The target is a putative tail fiber assembly protein from Enterobacterales.

Target sequence: MGKMRVAGADGLPAWGDIPPAPPPTLEQLQQQAESQKWSLIQPIRGKIEPLQDAVYLNIATDEEIVALTEWHRYRLALYRVDCTTAPDVQWPEQPK

Starting binder: SLAEEFDLTQEEFEAIEEEVKELFKIGKGGGNKEIFEKLVEEIFKDFFPNPEEGRKFLESILARLES

All structures and outcomes here were predicted by computer, and none was tested experimentally.

The first mutant changed the binder's E to S at position 19, I to L at 26 and E to T at 42. E19, in helix 2, had lain against target H72 and L76, with a hydrogen bond to H72 and a salt bridge to R75. I26 had touched target V55, and E42 had made a backbone hydrogen bond to target R73. The modelled interaction stayed about level, so the starting design remained the baseline. S19 hydrogen-bonded to H72 and R75 and still touched L76, L26 spread across target Q52, V55 and Y56, and T42 met target T69. Gains may have offset the lost salt bridge.

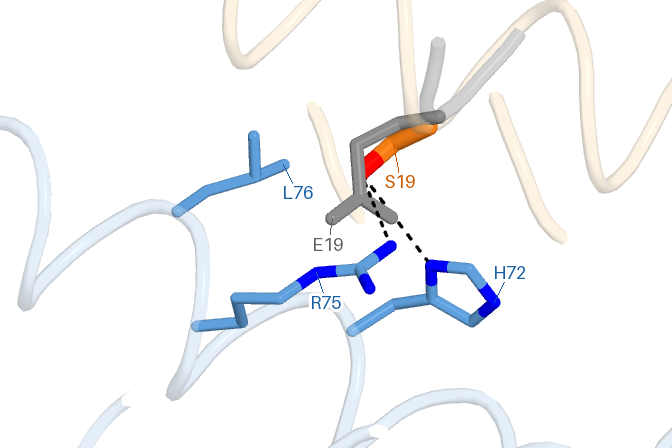
E to S at position 19 near target H72, R75 and L76, with the old side chain gray, the new one orange and target residues blue. Throughout, dashed lines are the polar contacts of just the one model drawn; the discussion ignores those that don't recur across predictions.

Next came I to L at position 26 alone, at the helix 2 contact with target V55. It made no real difference to the prediction. Leucine kept V55 and added Y56, suggesting that this hydrophobic patch accepted either shape.

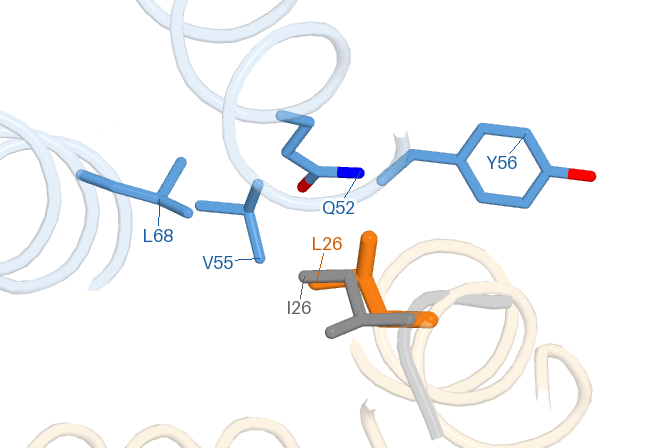
I to L at position 26, with target Q52, V55, Y56 and L68.

The same leucine was then combined with I to N at position 43 and D to W at 46, both in helix 3. I43 had rested against target T69, H72 and R73, and D46 had formed a salt bridge with R73. The modelled interaction got weaker, and the binder could not be placed reliably. Since L26 was tolerated alone, the likely cause was the loss of hydrophobic packing at 43, of charge pairing at 46, or both.

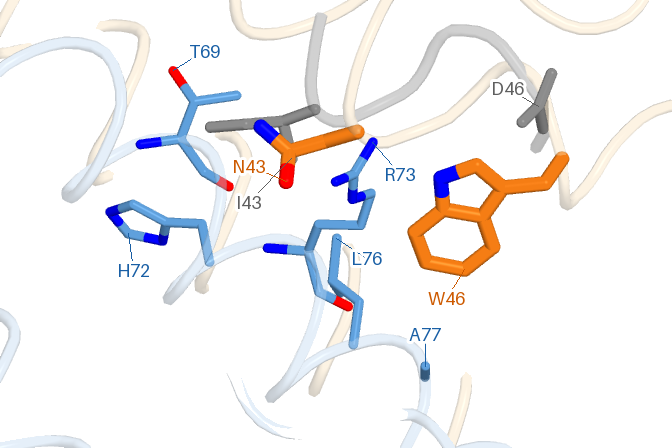
I to N at position 43 and D to W at 46, with target T69, H72, R73, L76 and A77.

E to D at position 12 shortened a helix 2 side chain that had only grazed target Y79 and R80. Predicted strength was essentially unchanged. D12 formed a salt bridge with R80, but that was not enough to displace the baseline.

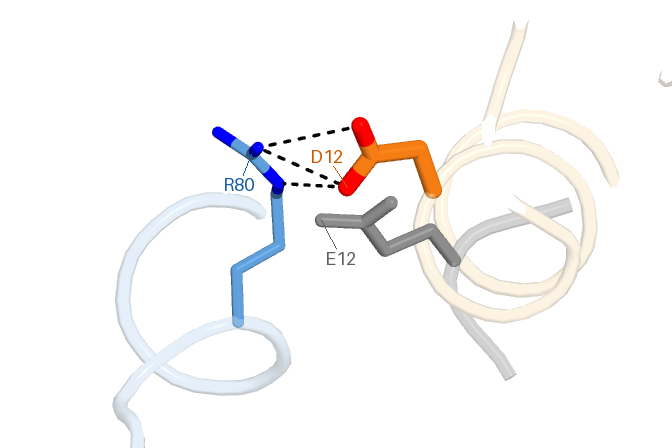
E to D at position 12 beside target R80, with the old binder laid onto the new pose.

Another mutant carried A to R at position 15, E to Y at 19 and F to M at 44. A15 had touched target Y79, E19 had engaged H72, R75 and L76, and F44 had leaned on L76. The result was a much weaker modelled interaction, with no dependable binding geometry. Removing an acid and adding an arginine plausibly suited this arginine-rich surface poorly, though no single change could be blamed.

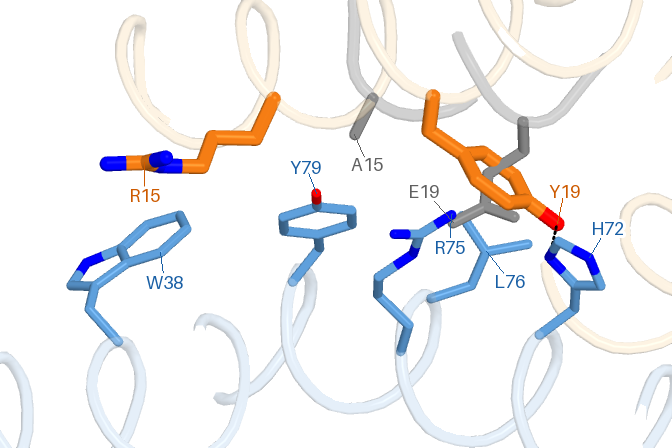
E to Y at position 19 and A to R at 15, with target W38, H72, R75, L76 and Y79.

K to P at position 45 replaced a helix 3 residue that had just brushed target R73. The modelled interaction weakened, and the binder's placement became uncertain. Proline lacks the backbone NH that a helix uses, so it may have distorted the stretch carrying I43, D46 and F47.

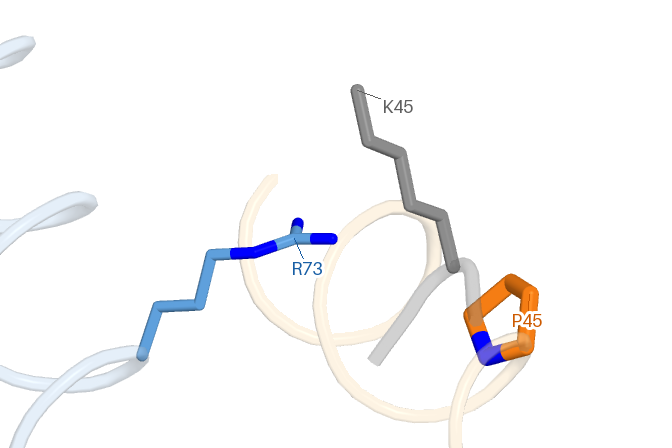
K to P at position 45, with target R73.

With E to N at position 42, the contact in question was the backbone hydrogen bond to target R73. The prediction hardly moved. N42 kept that bond, as might be expected of a main-chain contact.

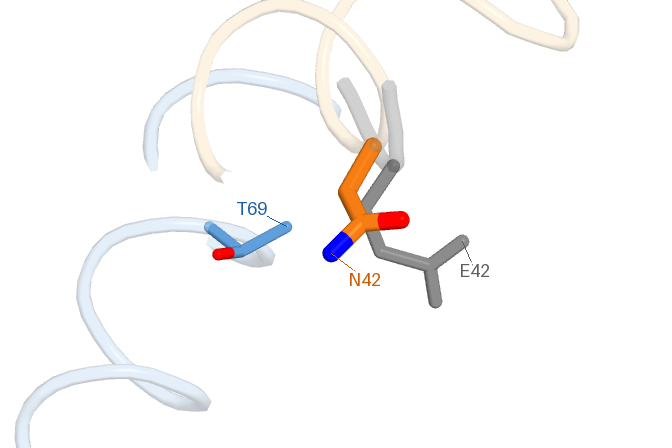
E to N at position 42, with target T69.

F to Q at position 47 removed a helix 3 aromatic ring that had lain against target R80. Modelled strength held about steady. Glutamine touched target L76 instead, so the ring appeared dispensable in this design.

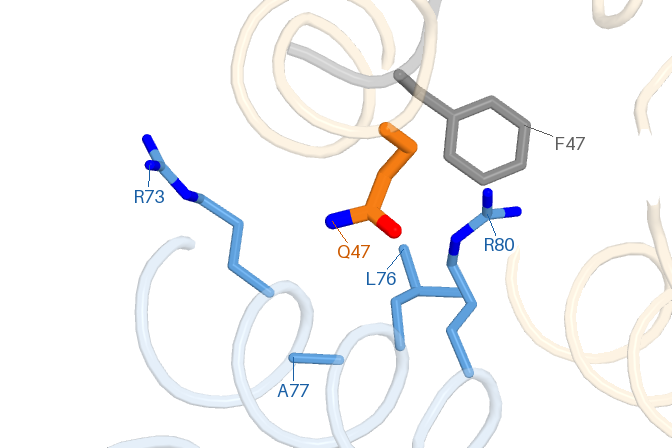
F to Q at position 47, with target R73, L76, A77 and R80.

The following mutant had E to A at position 22, F to V at 44 and F to Y at 47. E22 had made a salt bridge to target R75 and a backbone hydrogen bond to Q52, while the phenylalanines had touched L76 and R80 respectively. This gave a weaker modelled interaction and no trustworthy arrangement of the complex. The missing salt bridge or the smaller side chain at 44 could have been responsible, but neither was tested alone.

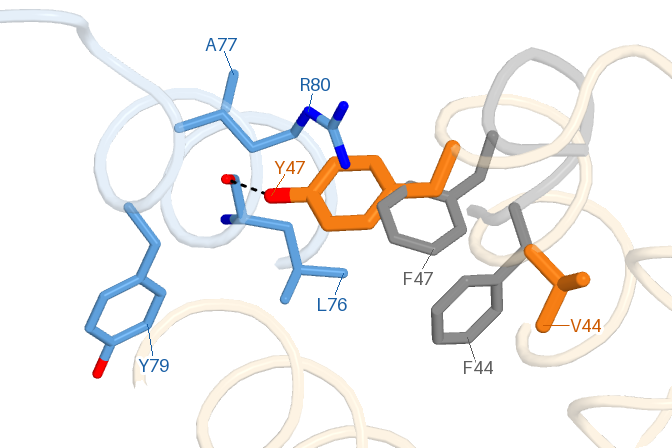
F to Y at position 47 and F to V at 44, with target L76, A77, Y79 and R80.

E to D at position 12 then returned, alongside A to D at 15 and L to I at 39. E12 had skimmed target Y79 and R80, A15 had touched Y79, and L39 in helix 3 had sat against L68 and T69. The modelled interaction got much stronger, and this mutant became the baseline. D12 paired with R80, D15 stayed against Y79, and I39 extended its reach to target I65. Binder L23 and I35 also picked up target L68 and I65 respectively, while binder I43 lost T69 and F44 lost L76. Better hydrophobic fit and extra negative charge near the target's arginines may both have helped. D12 had done little alone, which implicated the other changes or the combination.

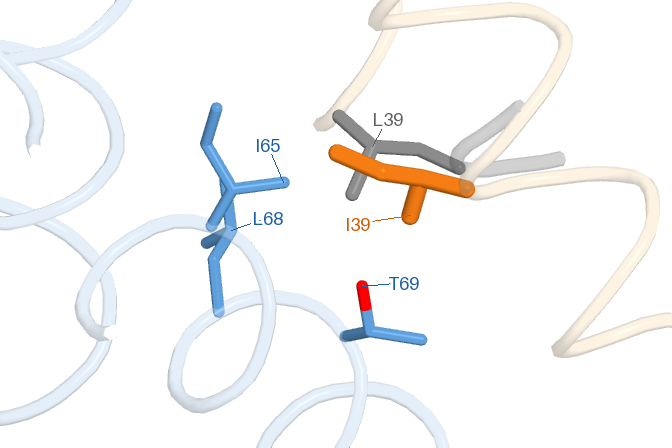
L to I at position 39, with target I65, L68 and T69.

On this baseline, E to S at position 19 was tried alone, replacing the glutamate that engaged target H72, R75 and L76. The modelled interaction became far weaker. Serine kept only a hydrogen bond to R75, and binder I35 lost target I65. In the first mutant, S19 had retained H72 and L76, so the cost of a short, neutral side chain here apparently depended on the rest of the design.

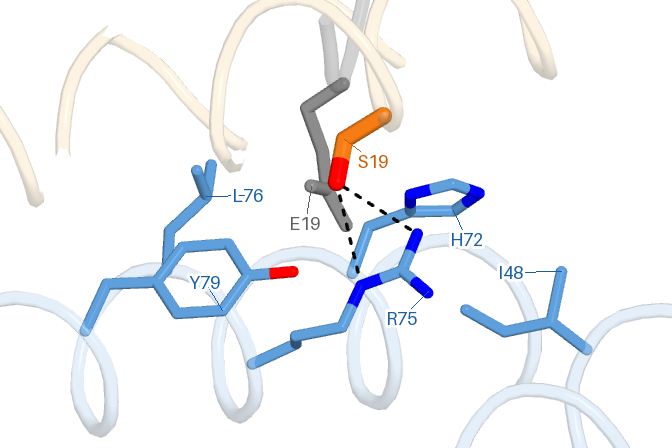
E to S at position 19, with target I48, H72, R75, L76 and Y79.

I to M at position 16 altered a helix 2 residue now only in light contact with target L76. Predicted strength was much the same. Methionine touched L76 just as lightly and probably served as an equivalent hydrophobic side chain, but it was not carried forward.

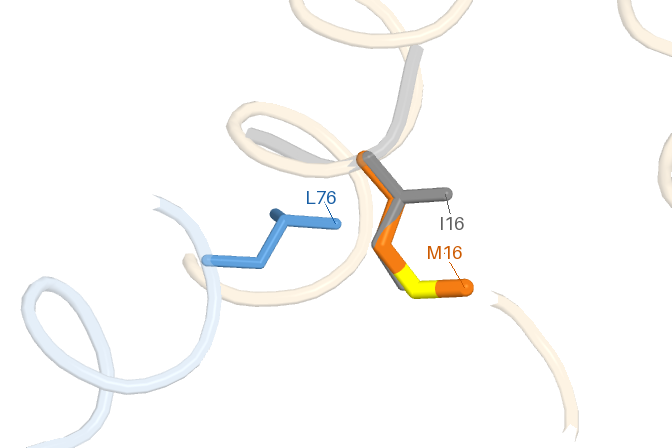
I to M at position 16, with target L76.

That methionine was also tried with I to L at position 26 and G to A at 29. I16 had been at the edge of target L76, I26 against Q52 and V55, and G29, in a loop, at the fringe of Y56. Here the modelled interaction weakened sharply. M16 met L76, L26 traded Q52 for Y56, and A29 pressed against Y56 too. Meanwhile, binder E19 lost its packing against target H72, binder L23 lost target L68, and binder K45 came close to the like-charged target R73. The loop may have needed glycine's flexibility, although A29 was never isolated and L26 had been tolerated only on the earlier baseline.

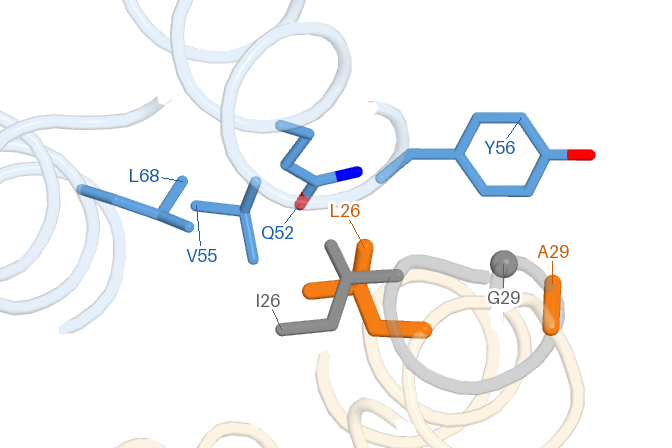
I to L at position 26 and G to A at 29, with target Q52, V55, Y56 and L68.

In helix 3, I to M at position 35, I to V at 39 and F to L at 47 came together. I35 had contacted target V55 and I65, I39 had covered I65, L68 and T69, and F47 had lain against L76 and R80. A far weaker modelled interaction followed, leaving the binder's position unresolved. All the replacements were hydrophobic, so side-chain size and shape probably mattered somewhere in this set.

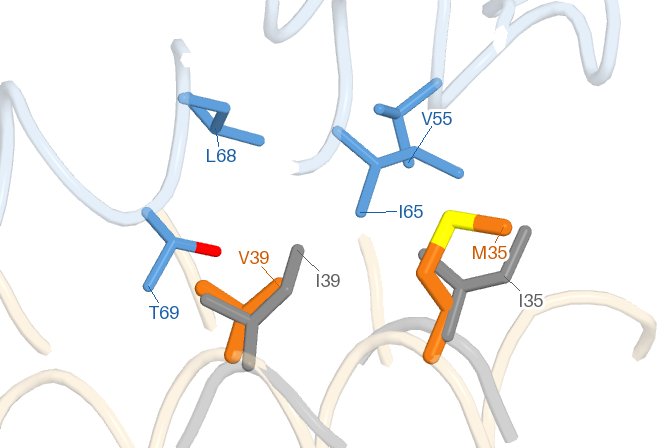
I to V at position 39 and I to M at 35, with target V55, I65, L68 and T69.

E to L at position 17 changed a helix 2 residue with no consistent contact to the target. The modelled interaction got stronger, and L17 joined the baseline. Leucine made no lasting target contact either, so the interface did not explain the gain. It may have stabilized the binder's own fold.

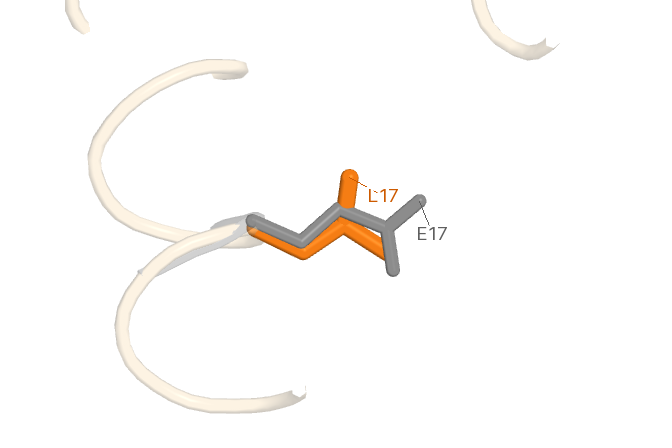
E to L at position 17, with no target residue close enough to be drawn.

I to N at position 16 put a polar group where isoleucine had grazed target L76. The modelled interaction was much weaker, and no convincing complex emerged. Given that methionine was tolerated, this position probably needed a hydrophobic, helix-compatible residue, perhaps mainly to support the binder itself.

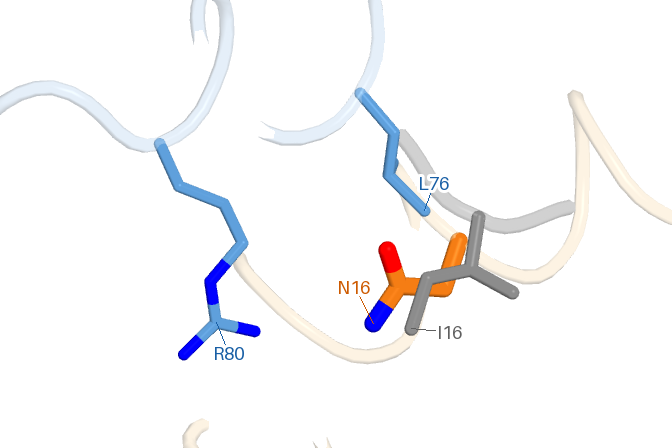
I to N at position 16, with target L76 and R80.

The best design overall carried D12, D15, L17 and I39. Its modelled interaction was far stronger than the starting design's, and its interface was predicted with confidence.

Final binder: SLAEEFDLTQEDFEDILEEVKELFKIGKGGGNKEIFEKIVEEIFKDFFPNPEEGRKFLESILARLES

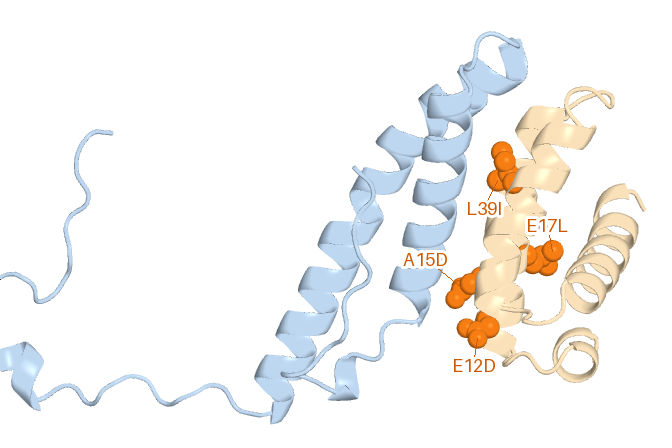
The whole final complex, with the target pale blue, the binder pale orange and the side chains that differ from the start shown as orange spheres.

For this target, the predictions favored hydrophobic packing along its helices, supported by acids that paired with its arginines. Binder L23, I26, I35, I39 and I43 covered the surface around target V55, I65, L68, T69 and H72, while binder F47 lay against L76 and R80. Binder E19 and E22 paired with target R75, D46 with R73 and D12 with R80. Binder D15 sat against target Y79, and N32 hydrogen-bonded to the backbone of V55.

The clearest single-change evidence favored glutamate at 19 in the improved design, a hydrophobic residue at 16 and leucine at 17, and argued against proline at 45. Positions 26, 42 and 47 allowed some variation in the starting design. On the less certain evidence of combined changes, the predictions also favored keeping G29, the isoleucines at 35, 39 and 43 and the acids at 22 and 46, and avoiding added positive charge near the target's arginines.